# Minibinder substitutions against a bacterial thioesterase

The target is a bacterial thioesterase.

Target sequence: MTANDLRAVERYLHEHIPLTAHMQVGVDRVDDDGVRLLAPLSPNINHRQTAFGGSAASLATLACWTLIHFRLQRLSFASGIVVRRSTMEYDTPIDSDFAAFCPSPDTDTWSRFTDALTQHDKGRITLTAEVLCHDISTARFQGEFVALRHSG

Starting binder: SMNVSLKEALERLQEAAERYLEDRSEENRKQAIFWLEALLAQAKDPRLKEYVANKAEAVKFELPPEYYVEGLELIAERAKKNIAEEEAQ

In silico complex, binder last:
């Protein structure tokens, strides 16, 4: 993707999920390898001058959501995507600007998900993400997402 | 706006989309959006509505062609089926 393409995705996120604008979420990459989102520390700071754990979880959730949403957008599914279940493991404090990276699922996992959407208007997929500070992993996310197609 | 048939809206959309794929100017983008919205207004089939609304969003936000090119084919396929059903009655 070009820089203009990444800004288009960023505008999409900010418009449809206003919290992402308040967090100042940036889009670093959206490609076949995964989704990497950025957030500055300042609007996401806690009382201890590190990243608020809820912001870190939100950014990780959003990275996974973005991967699903834009892959489904390419397939012309207008699906609602919700997190059914998620966990976060916080390994070290986040003391500067941070990122979340959601790696792409393997082909079989993705195909089972889209087949379910095609056949039943509903699909589930479990994705992971890492929260990174200075390219070092600081937290790990796992989420089960459900996508639903509307009948009309 | 003017009342256009589903068939007319599809034909105009295909022309506008081709121009936008060749030249991503603001004028061509506005024309593609206009005909996507015209098609959406005429669509009664929920699945066609889904496809059309989905691609109108992609064009409105200036997403690159890979986010809507295959969707335009799905729109045409579904709309042609709907047109044929209407003409058979």
């Amino acid at each position: 993707m070009t820089a203009n393409d990444l800004r288009a995705v960023e505008r999409y996120l900010h418009e449809h999920i206003p919290l992402t604008a308040h967090m100042q979420v940036g889009v670093d990459r959206v490609d076949d390898d995964g989704v990497r989102l950025l957030a500055p520390l300042s609007p996401n700071i806690n009382h201890r001058q590190t990243a608020f754990g809820g912001s870190a979880a939100s950014l990780a959730t959003l990275a996974c959501w973005t991967l699903i949403h834009f892959r489904l957008q390419r397939l012309s599914f207008a699906s609602g995507i919700v997190v059914r279940r998620s966990t976060m493991e916080y390994d070290t404090p986040i003391d500067s600007d941070f990122a979340a990276f959601c790696p792409s699922p393997d082909t079989d996992t993705w195909s089972r998900f889209t087949d379910a959407l095609t056949q039943h208007d509903k699909g589930r997929i479990t994705l992971t993400a890492e929260v990174l500070c200075h390219d070092i992993s600081t937290a790990r996310f796992q989420g089960e997402f459900v996508a639903l197609r509307h009948s009309g | 706006s003017m009342n256009v048939s589903l068939k007319e809206a599809l034909e105009r959309l295909q022309e506008a989309a081709e121009r936008y794929l060749e030249d991503r100017s603001e004028e061509n983008r506005k024309q593609a959006i206009f005909w996507l919205e015209a098609l959406l207004a005429q669509a009664k089939d929920p699945r066609l509505k889904e496809y059309v609304a989905n691609k109108a969003e992609a064009v409105k936000f200036e997403l690159p062609p890979e986010y809507y090119v295959e969707g335009l084919e799905l729109i045409a396929e579904r709309a042609k089926k709907n047109i044929a059903e209407e003409e058979a009655q």

All structures here are computed, and each change in binding reflects how a prediction model scores that variant's interface, not a measurement.

## Candidate 1

With lysine in place of the binder's Glu50 and arginine in place of its Leu74, predicted binding is much weaker. No reliable pose emerges. Glu50, on the binder's third helix, normally forms a salt bridge with target Arg149 and a hydrogen bond to the backbone of target Ala78, while Leu74 only grazes the target. Charge reversal beside Arg149 is the likelier culprit.

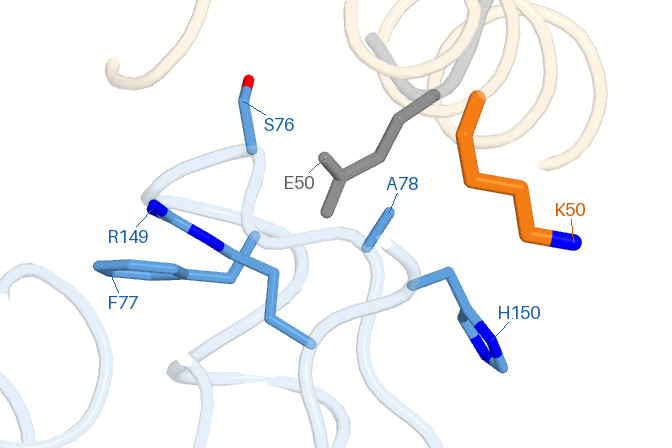
Lysine in place of Glu50 near target Ala78 and Arg149, with the old side chain gray, the new one orange and target residues blue. Each close-up shows one of several predicted models, with close polar atoms joined by dashes; the text follows the consensus of the predictions, so the two can differ.

## Candidate 2

Proline in place of Met2 and alanine in place of Lys55 make a design far superior by the score, and both are carried forward. Position 2 has no steady contact either way. Ala55 gives up lysine's hydrogen bonds to target Gln73 and Ser76, but binder Asn54 and Tyr67 each gain one involving Gln73, as Asn54 loses two others. Removing the long lysine may let the helix settle differently, though neither substitution is tested alone.

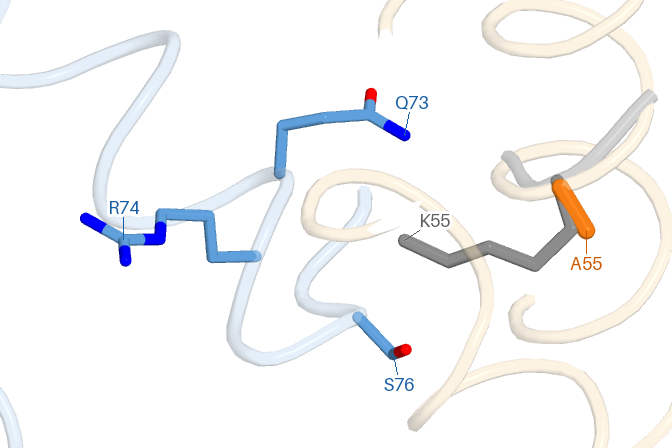
Alanine in place of Lys55, beside target Gln73, Arg74 and Ser76.

## Candidate 3

Valine in place of Tyr67 and threonine in place of Val69 leave predicted binding much weaker than in the best design so far. From its loop, Tyr67 packs against target Met1, Phe70, Gln73 and Arg74; valine reaches only Gln73. Position 69 makes no steady contact, so losing the broad ring probably matters more.

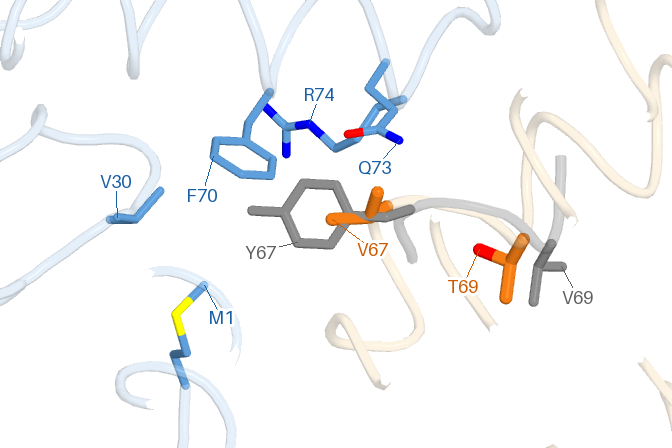
Valine in place of Tyr67 and threonine in place of Val69, with target Met1, Phe70, Gln73 and Arg74.

## Candidate 4

This candidate has asparagine in place of Arg24 and tryptophan in place of Leu63, and is far inferior by the score. The model cannot place it confidently. Arg24 had paired with target Asp5, and Leu63 had nestled against target Ala8, Val9 and Phe70. Asparagine lacks the charge, and tryptophan may be too bulky for that hydrophobic patch.

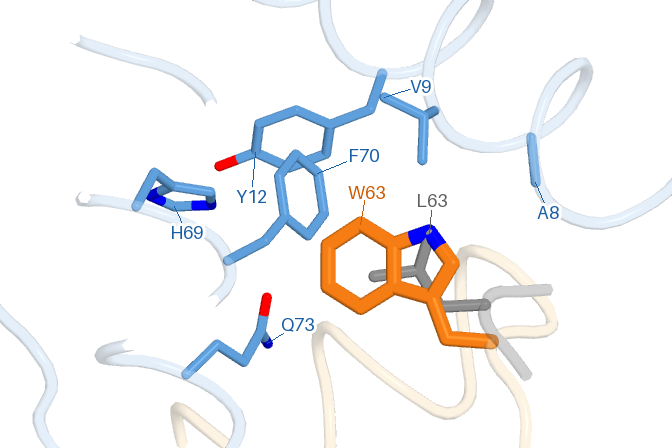
Tryptophan in place of Leu63, near target Ala8, Val9 and Phe70.

## Candidate 5

Given asparagine in place of Ala58 and tyrosine in place of Leu74, the binder shows much weaker predicted binding. Asn58 adds a hydrogen bond to target Gln73, and Tyr74 rests on target Ser76. However, binder Asn54 and Tyr67 lose the bonds their backbones made to Gln73, suggesting that the larger side chains disturb the existing fit.

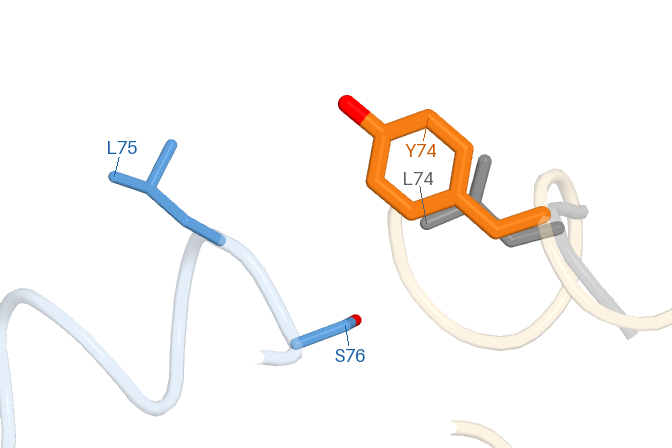
Tyrosine in place of Leu74, beside target Leu75 and Ser76.

## Candidate 6

Leucine in place of Phe61, with glutamine in place of Glu66, is far inferior by the score. Phe61, at the end of the third helix, had lain against target Tyr12, Glu15 and His16, while Glu66 only brushed target Arg74. Branched leucine may fit that surface poorly, but there is no dependable pose to inspect.

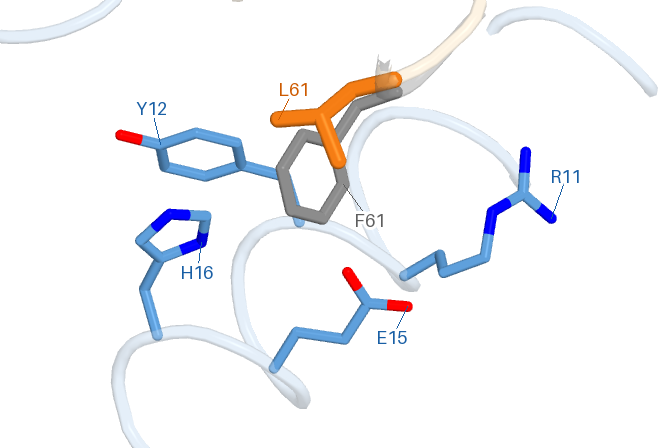
Leucine in place of Phe61, near target Tyr12, Glu15 and His16.

## Candidate 7

Predicted binding becomes much weaker with leucine in place of Ala56 and glycine in place of Glu62. Neither residue at 56 keeps steady contact with the target. Glycine removes the salt bridge from Glu62 to target Arg11 and may also loosen the loop that carries binder Leu63.

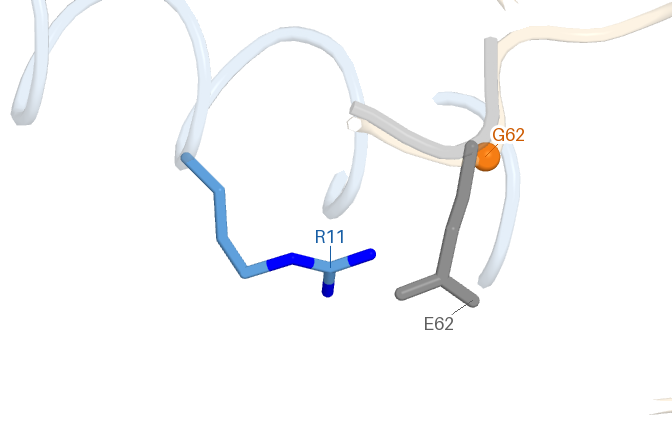
Glycine in place of Glu62, opposite target Arg11.

## Candidate 8

Aspartate in place of Glu50 and tyrosine in place of Asn54 give much weaker predicted binding. The pose becomes uncertain. Aspartate keeps the charge but may be too short to engage target Ala78 and Arg149. Tyrosine puts a large ring where compact Asn54 bonded to target Gln73 and packed against target Ser76. Either could be responsible.

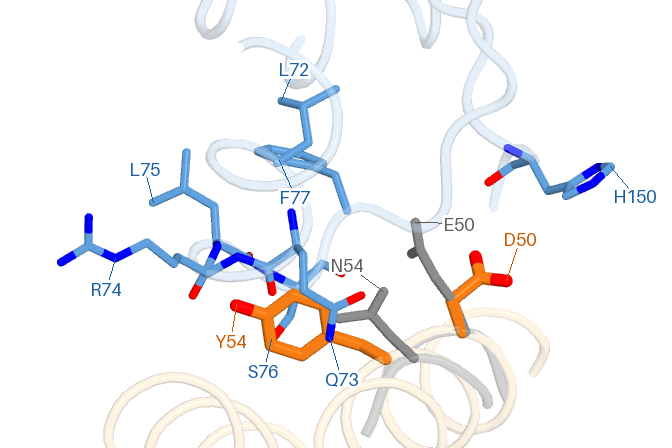
Aspartate in place of Glu50 and tyrosine in place of Asn54, laid onto the earlier pose near target Gln73 and Ser76.

## Candidate 9

With arginine in place of Tyr51 and aspartate in place of Asn54, the design is far inferior by the score. Arg51 trades packing on target Ser76 for a positive charge near target Arg149. Asp54 lacks the amide that can donate a hydrogen bond to the backbone of target Gln73, and makes only glancing contacts. Binder Glu50 also loses its salt bridge and hydrogen bond.

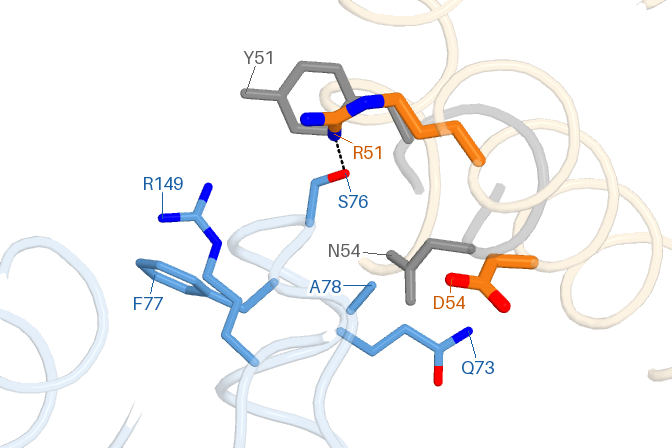
Aspartate in place of Asn54 and arginine in place of Tyr51, with target Gln73, Ser76 and Arg149.

## Candidate 10

Here leucine in place of Pro46 and glutamate in place of Phe61 make predicted binding much weaker. The binder docks differently. Pro46 had touched target Gly152, whereas Leu46 meets target Leu75, Phe77, Thr114 and Leu117. Glu61 has no steady partner, so the new hydrophobic contacts come at the cost of the original arrangement.

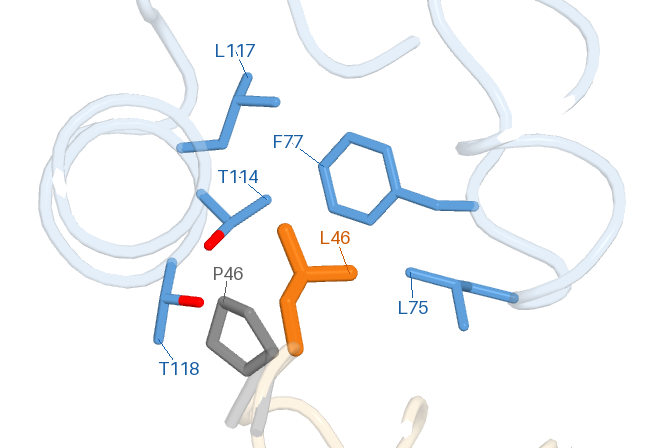
Leucine in place of Pro46, with the old binder laid onto the new pose near target Leu75, Phe77 and Leu117.

## Candidate 11

Lysine in place of Arg24 and aspartate in place of Glu57 prove inferior by the score. Both keep their charge, yet Lys24 loses the salt bridge to target Asp5, and the shorter Asp57 hydrogen-bonds to target Tyr12 instead of His16. Reach and shape appear to matter as well as charge.

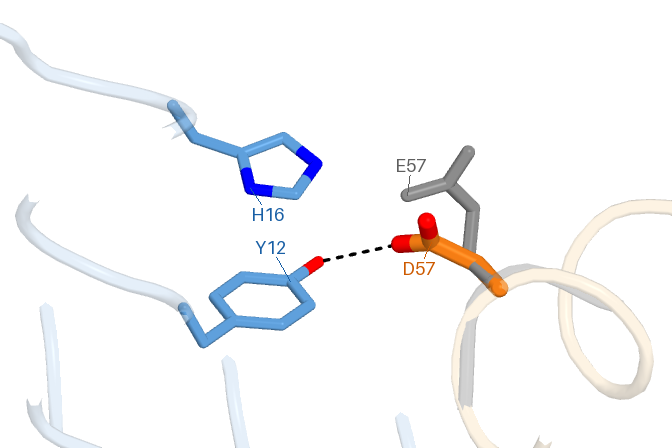
Aspartate in place of Glu57, with target Tyr12 and His16.

## Candidate 12

Predicted binding is weaker with leucine in place of Glu50 and tyrosine in place of Phe61. Tyr61 keeps the same neighbors as phenylalanine. Leu50 packs against target Ala78 and His150 but cannot supply glutamate's hydrogen bond or salt bridge, which seems the likelier cost.

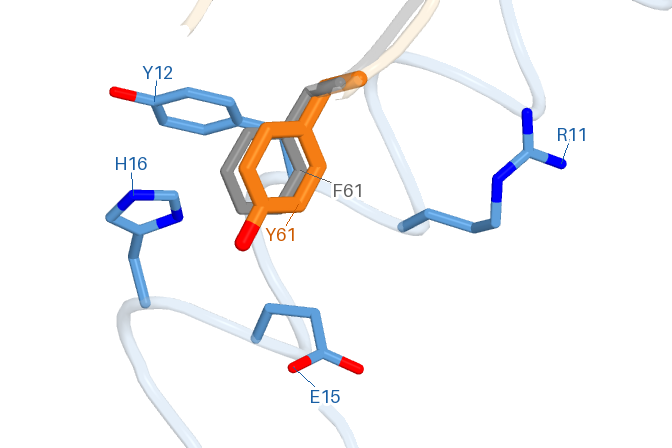
Tyrosine in place of Phe61, against target Tyr12, Glu15 and His16.

## Candidate 13

A candidate with valine in place of Phe61 and phenylalanine in place of Leu74 is far inferior by the score. Val61 still touches target Tyr12 and its backbone bonds to target Arg11, but contact with target Glu15 and His16 is gone. Phe74 leans on target Ser76. Valine's poor suitability for helices may contribute, though the contacts do not settle the cause.

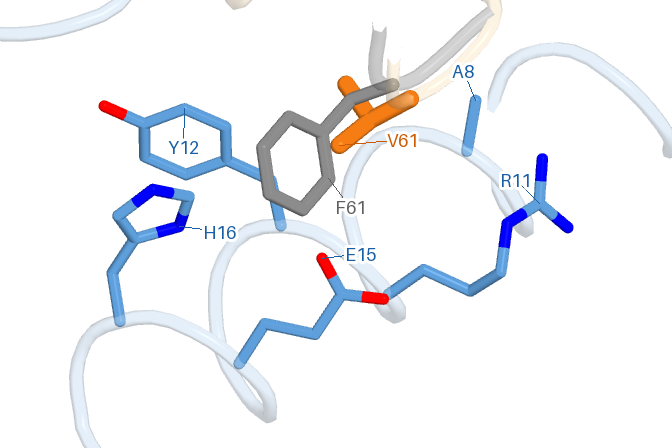
Valine in place of Phe61, near target Arg11, Tyr12 and His16.

## Candidate 14

Lysine in place of Arg47 and methionine in place of Leu74 result in weaker predicted binding. Arg47 had offset its like-charge approach to target Arg149 by packing against it and pairing with target Asp121. Lysine keeps only the repulsion. Met74 reaches target Ser76, while binder Tyr51 loses its hold there.

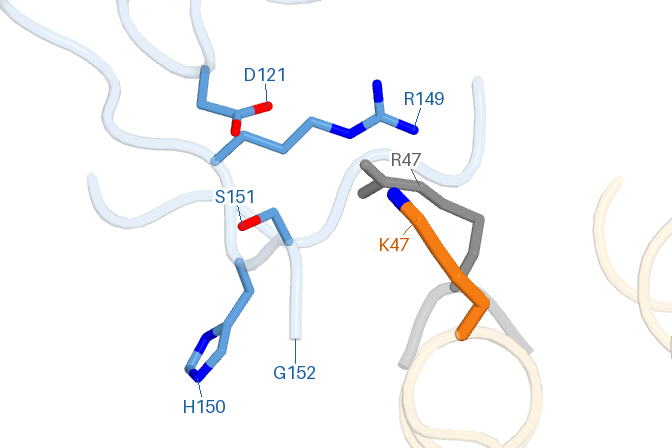
Lysine in place of Arg47, with target Asp121 and Arg149.

## Candidate 15

Combining leucine in place of Glu50 with tryptophan in place of Glu62 makes predicted binding much weaker. No trustworthy pose is found. The salt bridges to target Arg149 and Arg11 are both removed, which may explain a steeper drop than in candidate 12, where Glu62 remains.

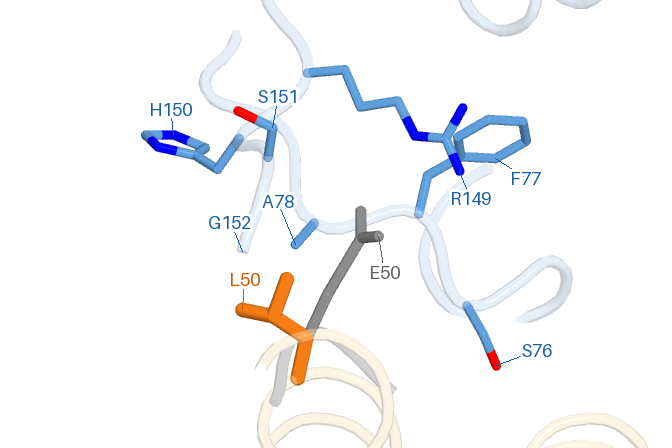
Leucine in place of Glu50, near target Ala78 and Arg149.

## Candidate 16

With serine in place of Phe61 and glutamine in place of Glu66, predicted binding is stronger, and this becomes the best design so far. Ser61 keeps only the contact with target Tyr12, and binder Leu63 shifts from target Ala8 and Val9 onto Tyr12. Gln66 just skims target Met1 and Arg74.

Candidate 6 also has Gln66, so serine is clearly preferred to leucine in this setting. A small polar residue may let the adjacent loop reseat, but the gain over Phe61 and Glu66 belongs to the pair.

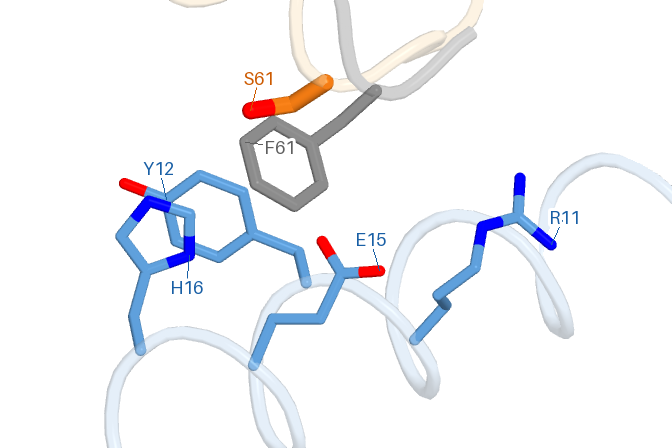
Serine in place of Phe61, near target Tyr12, Glu15 and His16.

## Candidate 17

Phenylalanine in place of Tyr67 and alanine in place of Val69 leave predicted binding essentially unchanged, and neither is kept. Phe67 retains target Met1 and Phe70 and its backbone bond to target Gln73, and picks up target Val9. Binder Glu70 gains a salt bridge to target Arg74, while position 69 stays off the interface. Set beside candidate 3, this suggests that the ring matters more than its hydroxyl.

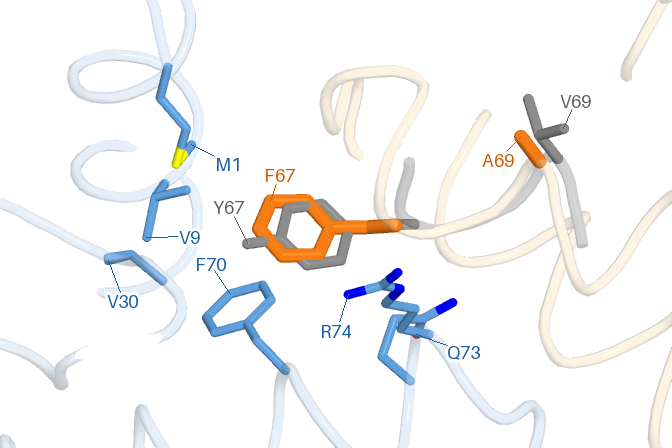
Phenylalanine in place of Tyr67 and alanine in place of Val69, with target Met1, Val9 and Phe70.

## Candidate 18

Alanine in place of Glu50 and glycine in place of Ser61 are far inferior by the score. The model offers no convincing pose. Alanine cannot make glutamate's polar contacts with target Ala78 and Arg149, and glycine drops the side chain that touched target Tyr12, perhaps also fraying the helix end.

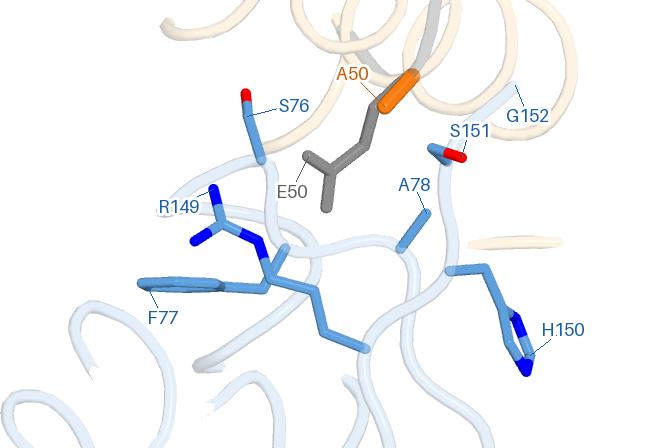
Alanine in place of Glu50, laid onto the earlier pose near target Ala78 and Arg149.

## What this target wants

The best design overall is candidate 16, with Pro2, Ala55, Ser61 and Gln66. Its modelled interface is confident, and its predicted binding is much stronger than the starting binder's.

Final binder: SPNVSLKEALERLQEAAERYLEDRSEENRKQAIFWLEALLAQAKDPRLKEYVANAAEAVKSELPPQYYVEGLELIAERAKKNIAEEEAQ

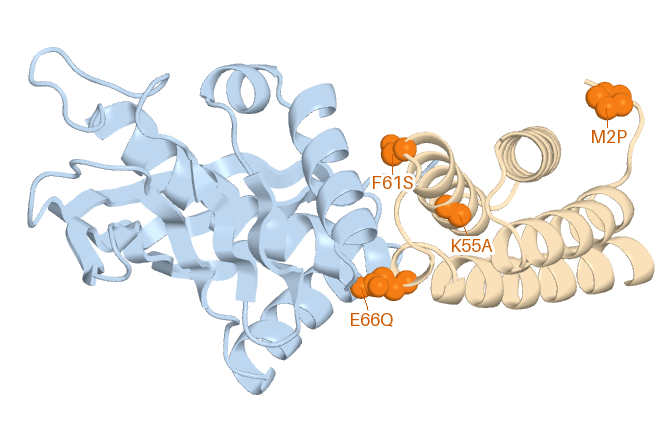
The final complex, with the target pale blue, the binder pale orange and side chains that differ from the start as orange spheres.

The predictions favor an interface carried by the binder's third helix and the following loop. On the helix, they favor glutamate at 50 for target Arg149 and Ala78, asparagine at 54 for target Gln73, tyrosine at 51 against target Ser76, and glutamate at 57 reaching target His16. Small residues suit 55 and 61: alanine and serine, respectively. In the loop, they favor glutamate at 62, leucine at 63 against target Tyr12 and Phe70, and an aromatic ring at 67. Arginine is preferred to lysine at binder positions 24 and 47.

Because substitutions come in pairs, single-position conclusions remain inferences. The predictions argue against replacing Glu50, adding positive charge near target Arg149, crowding binder positions 54, 58, 63 or 74, and putting leucine, valine, glutamate or glycine at 61.